Target, a phage tail assembly protein from a Rhodospirillales bacterium: MKTEDWKKIGVEWQEDGSATITLTFPINVGGAKSTKVQMICPSLDQVEAINADKTGDPVAREKRGIAGMMGLAPEELGQIKFPDYRRVQMVYADFLAGTPPMFIGSACEAQSGFSPAIFTSPSTT

Starting binder, an 85-residue minibinder: MLRYRIEGDTVILESDEIRVEITAEEGSAMFVYRDRDFKLGLNSYKGKALAILLEYNELGFIDFTFFKENTADELMQRVVDKINQ

Structure prediction before any mutation:
């Protein structure tokens, strides 16, 4: 999905690899109304930690992982209305298993040590 | 059942029903197998093979599994075992 397509649904990818998501329905963060939330590119350690915590059902696990990547308390994440949550979820999925638009030549890719890597053929291992 | 093959820089997932190719350039693919919706992302880091398998439920909520193994073959065997569950 290209940068232009993300913008159409209120998602702007930043140079640091984070994503800013514009909410249709404001939420309260730290006592103030906010129409923008941010999801941060997770470190490998964060991905491993999210995966290791198997408590709760799949919905609870997803919300916990998202809240951690957004720096939100569970109560704050729970305020997000479902239409806005669907876009949050798309960003989450792209961080985990996709190739966000900023990763092509981005500082996030260089900082994480991640690359779209080939699996080693049998002849190289 | 779903099986894997690694051919050069491409991972192939196939069964009688589907065939999915994940090239090094793409790094990920979305597919449906036995009415379950998946997205699989493959990567490497410091000599380890990495995978993230997303499974979407009927409401679109995501359950994910992180895999880390020393070789692509060990990794992909665990991945297909998870999908075949």
């Amino acid at each position: 999905m290209k940068t232009e397509d993300w913008k159409k649904i209120g998602v702007e990818w930043q140079e640091d690899g984070s994503a800013t998501i514009t909410l249709t329905f404001p939420i309260n963060v730290g006592g103030a109304k906010s129409t923008k939330v941010q999801m941060i590119c997770p470190s490998l350690d964060q991905v491993e930690a999210i995966n290791a915590d198997k408590t709760g059902d799949p919905v609870a696990r997803e919300k916990r992982g998202i809240a951690g990547m957004m720096g939100l308390a569970p109560e704050e994440l729970g305020q997000i209305k479902f239409p806005d949550y669907r876009r949050v979820q798309m960003v989450y999925a792209d961080f985990l298993a996709g190739t966000p638009p900023m990763f092509i030549g981005s500082a996030c890719e260089a900082q994480s040590g991640f690359s779209p890597a080939i699996f080693t053929s049998p002849s190289t291992t | 059942m779903l099986r894997y093959r690694i051919e050069g820089d491409t991972v192939i997932l196939e069964s009688d029903e589907i065939r999915v190719e994940i090239t090094a350039e793409e790094g990920s693919a979305m597919f449906v197998y036995r009415d379950r919706d998946f997205k699989l992302g493959l990567n490497s880091y410091k000599g380890k093979a990495l995978a993230i398998l997303l499974e979407y439920n009927e409401l679109g909520f995501i359950d994910f599994t992180f895999f880390k193994e020393n070789t692509a073959d060990e990794l992909m065997q665990r991945v297909v075992d998870k999908i075949n569950q």

The site comprised a helical face of the target, including E48, E62, D94 and L96, and a loop running through F114 and F119. The binder met it mainly with strands 5 to 7 and its helix. All structures and binding effects below came from computation, not experiment.

## Trial 1

With K68D in place, predicted binding was far weaker than for the starting design. Binder K68, on strand 7, had formed a salt bridge with target E48. The variant could not be placed reliably, perhaps because aspartate set one negative charge against another.

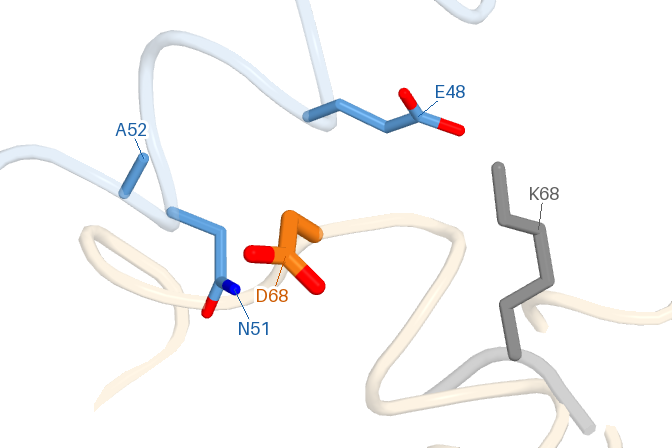
K68D, overlaid on the earlier pose near target E48 and N51, with the old side chain gray, the new one orange and target residues blue. Throughout, dashed lines are the polar contacts of just the one model drawn; the text goes by what most predictions agree on, which may be fewer bonds.

## Trial 2

Upon A72K/L75E, the complex was predicted to form far less readily. Both binder helix residues had rested against target F119, and no dependable pose remained. Charged groups probably suited that aromatic ring poorly, although the mutations were not separated.

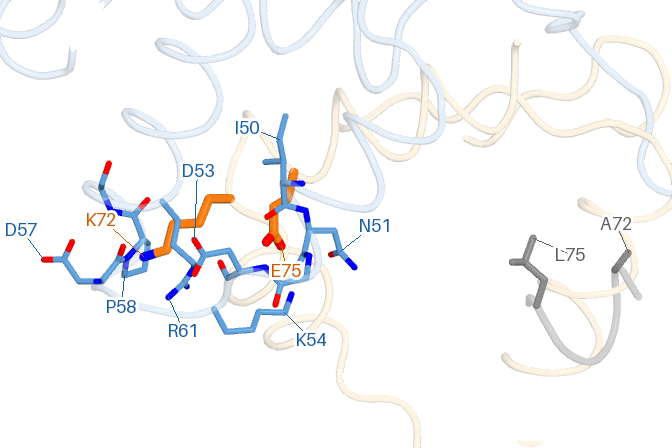
A72K/L75E, overlaid on the earlier pose, with target N51, K54 and R61.

## Trial 3

The computed effect of L75M was essentially null. Methionine only grazed target F119, where leucine had packed, and binder L54 lost contact with target L96. Looser nonpolar contact appeared tolerable, but the starting design was retained.

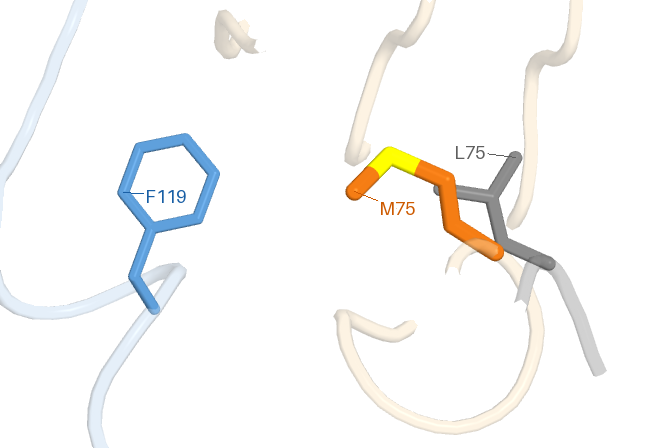
L75M beside target F119.

## Trial 4

The mutation K39R improved predicted binding. On binder strand 5, arginine preserved lysine's salt bridge with target D94 and its contact with A97, and also packed against D94. Its broad guanidinium group may have fitted the acid better. Binder L59 gained a backbone hydrogen bond to target R86. This became the best design so far.

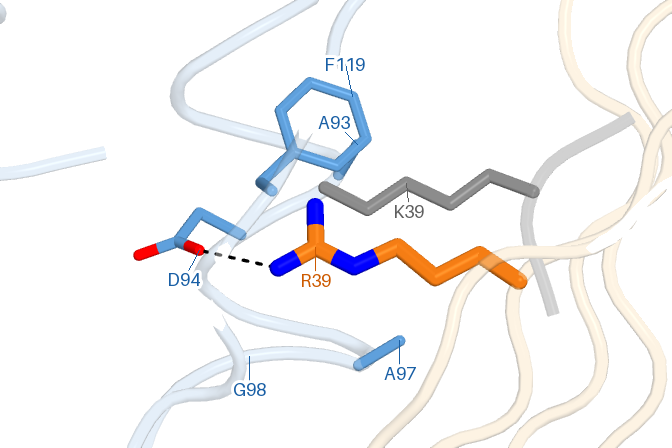
K39R beside target D94 and A97.

## Trial 5

When E25G was introduced, the modelled complex was about as tight as the best design so far. The binder's loop glutamate had merely brushed target G113, so glycine had little to lose, although binder S28 gave up a hydrogen bond to the target A97 backbone. The mutation was not kept.

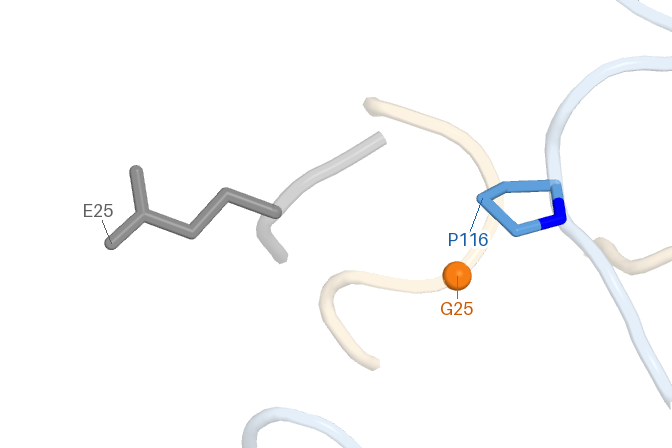
E25G near target P116, with the old binder overlaid on the new pose.

## Trial 6

With I22Y/I52G in place, predicted binding was stronger. On binder strand 3, tyrosine hydrogen-bonded to the target P116 backbone, where isoleucine had made no lasting contact. On strand 6, glycine surrendered most of the packing against target L96.

The pose shifted, and binder R39, N43 and S44 gained hydrogen bonds to target T99, A97 and S115, respectively, while binder S28 lost its bond to target A97 and binder F61 left target F82. Removing bulk may have let the binder resettle, but neither mutation could be credited alone. Both were carried forward.

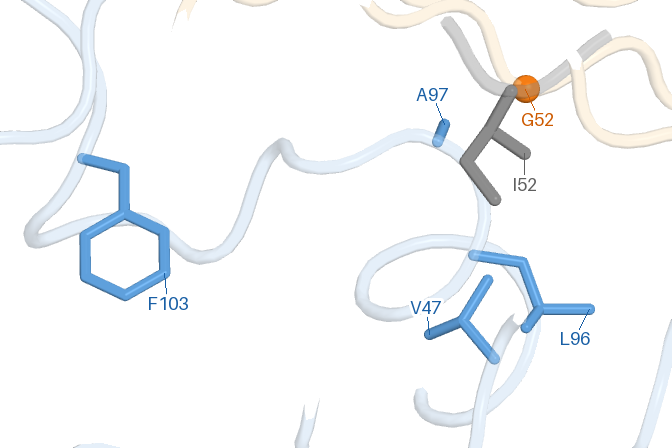
I52G with target V47, L96 and A97.

## Trial 7

Upon Y22F, the complex was predicted to form about as readily. Removing the binder's hydroxyl abolished the hydrogen bond to target P116, suggesting that this bond contributed little, or that new packing of binder A49 on target I118 compensated. Tyrosine was retained.

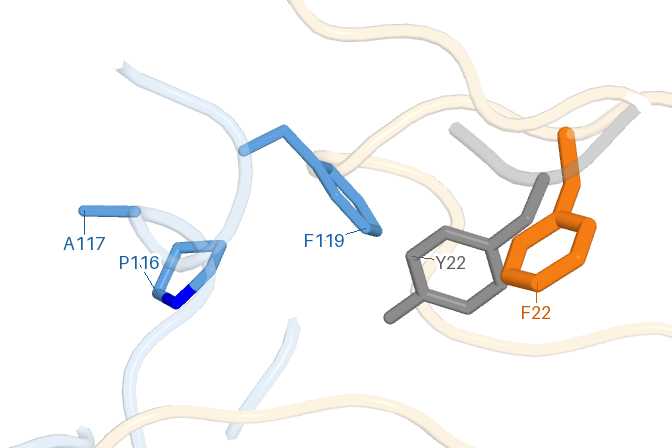
Y22F near target P116 and F119.

## Trial 8

The computed effect of G8D/Y45E was strongly unfavorable. Binder G8, in a loop, had lightly touched target F119, and Y45, on strand 5, had packed against target F114. No reliable pose emerged. Acids beside these nonpolar rings were a plausible cause, though either mutation could have been responsible.

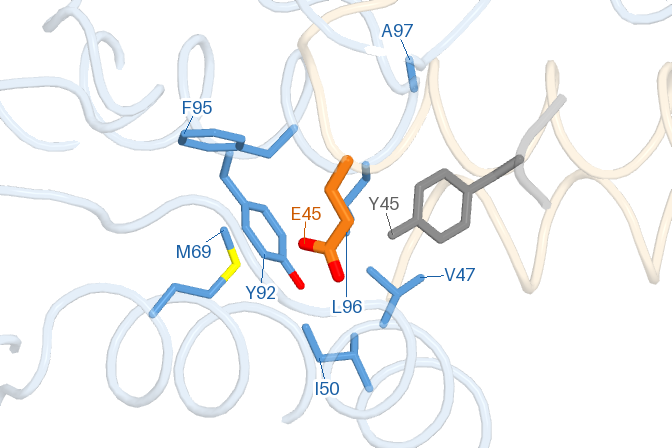
Y45E, overlaid on the earlier pose, with target V47, Y92 and L96.

## Trial 9

The mutation F66L left predicted binding about the same. On binder strand 7, leucine no longer reached target L44 but still packed against V47, E48 and N51 and kept the backbone hydrogen bond to N51. An aromatic ring therefore seemed dispensable. The mutation was not adopted.

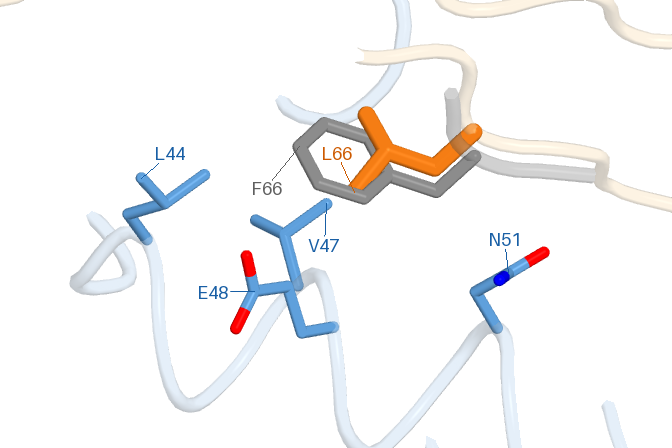
F66L against target L44, V47, E48 and N51.

## Trial 10

When G52Y/F64Q was introduced, the modelled complex was much weaker, and its pose was uncertain. Binder F64, on strand 7, had lain against target V47, I50, N51 and L96. Polar glutamine may have suited this largely hydrophobic patch poorly, or tyrosine at binder position 52 may have crowded target L96.

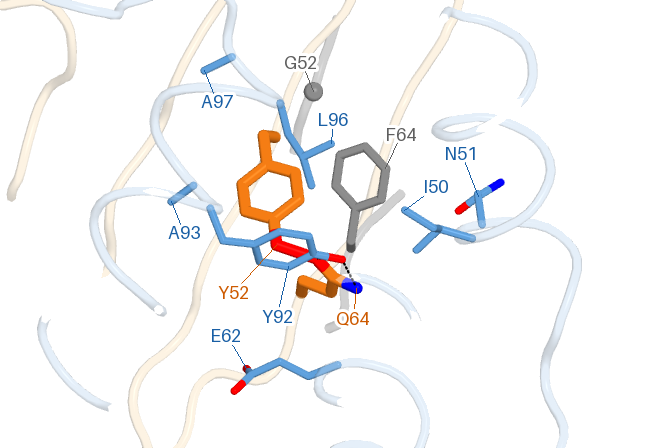
G52Y/F64Q with target I50, N51 and L96.

## Trial 11

With G41L/S44Y in place, predicted binding was far weaker. On binder strand 5, L41 added packing against target A97 and G98, and Y44 kept serine's contact with target I118. However, the main-chain hydrogen bond from binder position 44 to target S115 disappeared, as did the bond from binder N43 to target A97. The added bulk possibly held the backbones apart.

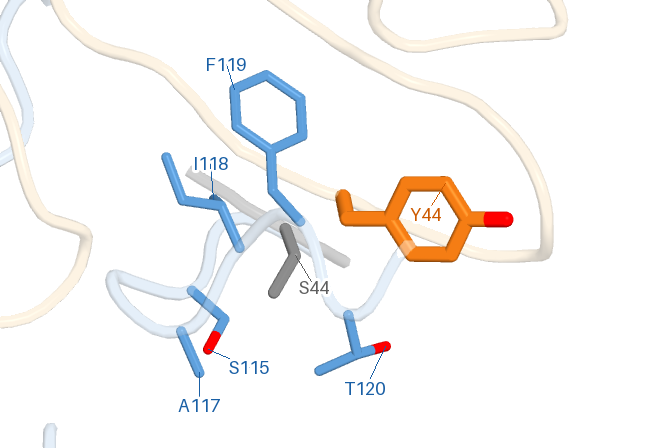
S44Y with target S115, I118 and F119.

## Trial 12

Upon I62V, the complex was predicted to form less readily. This binder strand 7 residue kept its backbone hydrogen bond to target E62 but lost its packing against target Q89 and A93. Valine, one carbon smaller, apparently fell short of that helix. Isoleucine was retained.

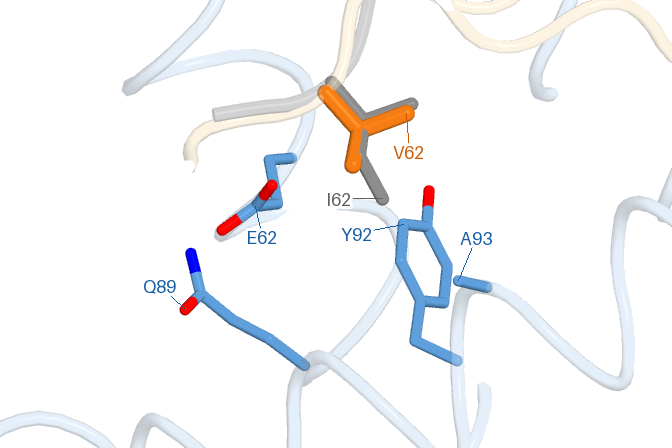
I62V with target E62, Q89 and A93.

## Trial 13

The computed effect of G27K was favorable. The binder's loop glycine had only skimmed target A97, T99, I104 and P116. Lysine packed against P116 and hydrogen-bonded to the backbone of target S115 and P116, probably because its long chain could deliver an amine to exposed carbonyls.

The pose shifted: binder S28 engaged target A97 and G98, and binder N43 packed on target F114, while the bonds from binder R39 to target T99 and binder N43 to target A97 were lost. This became the best design so far.

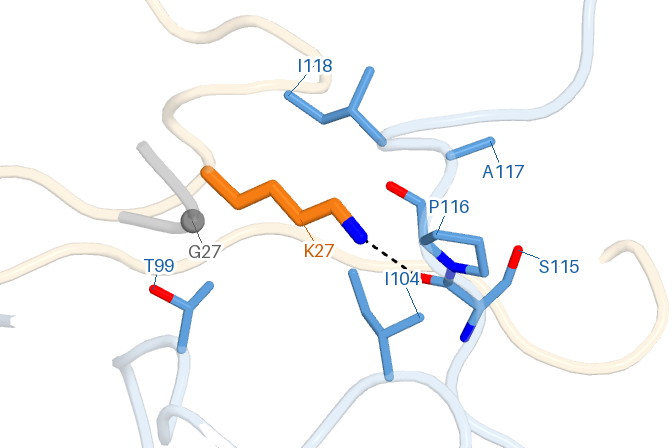
G27K beside target S115 and P116.

## Trial 14

The mutations A24I/R39E caused a large decline in predicted binding. Binder loop residue 24 went from slight contact to packing against target P116, but E39 lost the salt bridge with target D94, and the pose moved. Repulsion between the acids was a likely contributor, although the isoleucine was not tested separately.

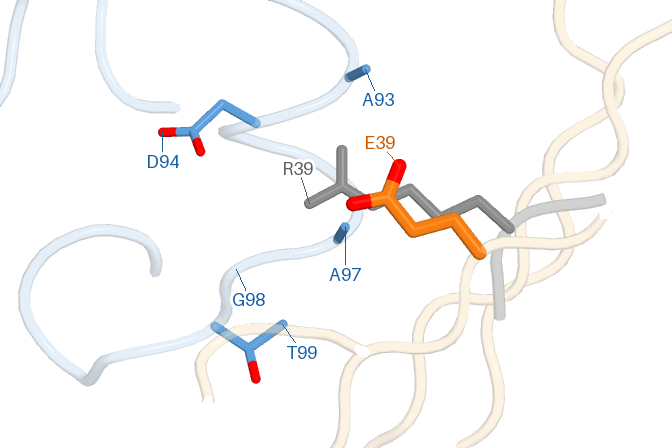
R39E beside target D94 and A97.

## Trial 15

When G52F/Y56F was introduced, the modelled complex was weaker. Both binder strand 6 positions went from glancing contact to packing, F52 against target V47, L96 and A97, and F56 against target A93. Meanwhile, binder S28 lost target A97 and G98, and binder I62 traded target Q89 for Y92 and A93. Bulk at position 52 may have disturbed the fit, but its effect was not isolated.

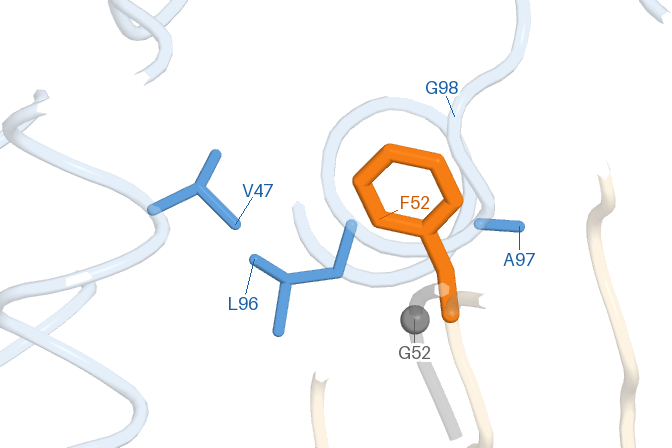
G52F against target V47, L96 and A97.

## Trial 16

With K68M in place, predicted binding was about the same as for the best design so far. The binder exchanged its salt bridge with target E48 for packing against target L44. The bridge thus appeared replaceable, suggesting that K68D had suffered more from the added acid than from the missing lysine. Lysine was retained.

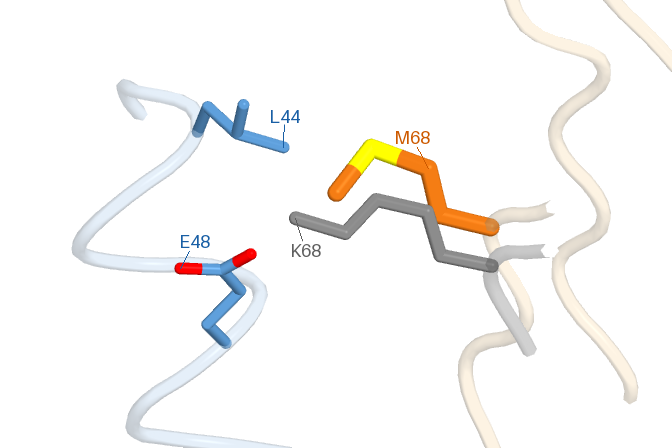
K68M with target L44 and E48.

## Final design

The best design overall, I22Y/G27K/K39R/I52G, was predicted to bind far better than the starting design, with a confidently modelled interface.

Final sequence: MLRYRIEGDTVILESDEIRVEYTAEEKSAMFVYRDRDFRLGLNSYKGKALAGLLEYNELGFIDFTFFKENTADELMQRVVDKINQ

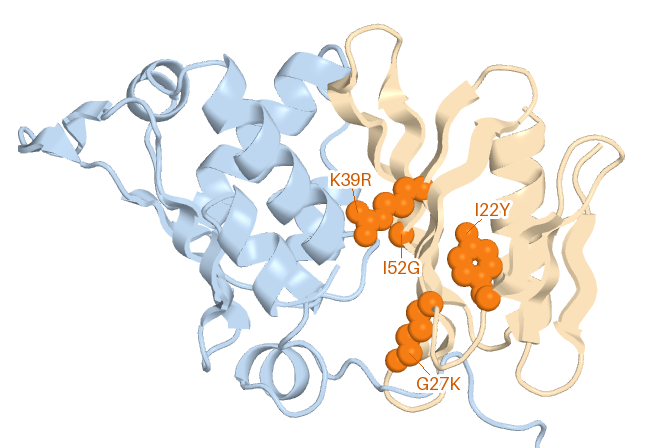
The final complex, with the target pale blue, the binder pale orange and the mutated side chains as orange spheres.

The predictions favored a nonpolar core on binder strand 7: phenylalanine at 64 against target V47, I50 and L96, isoleucine over valine at 62 against target Q89, and phenylalanine or leucine at 66. Around target F114 and F119, they favored keeping uncharged binder side chains, including Y45, A72 and leucine or methionine at 75.

At the edges, they favored binder R39 opposite target D94 and binder K27 against the target S115–P116 backbone, with lysine or methionine at binder position 68. They disfavored acids facing target E48 or D94, and added bulk at binder positions 41, 44 and 52, even where it created contacts. The evidence on bulk, and on positions 39 (as an acid), 45, 64 and 72, came from paired mutations and was correspondingly less certain.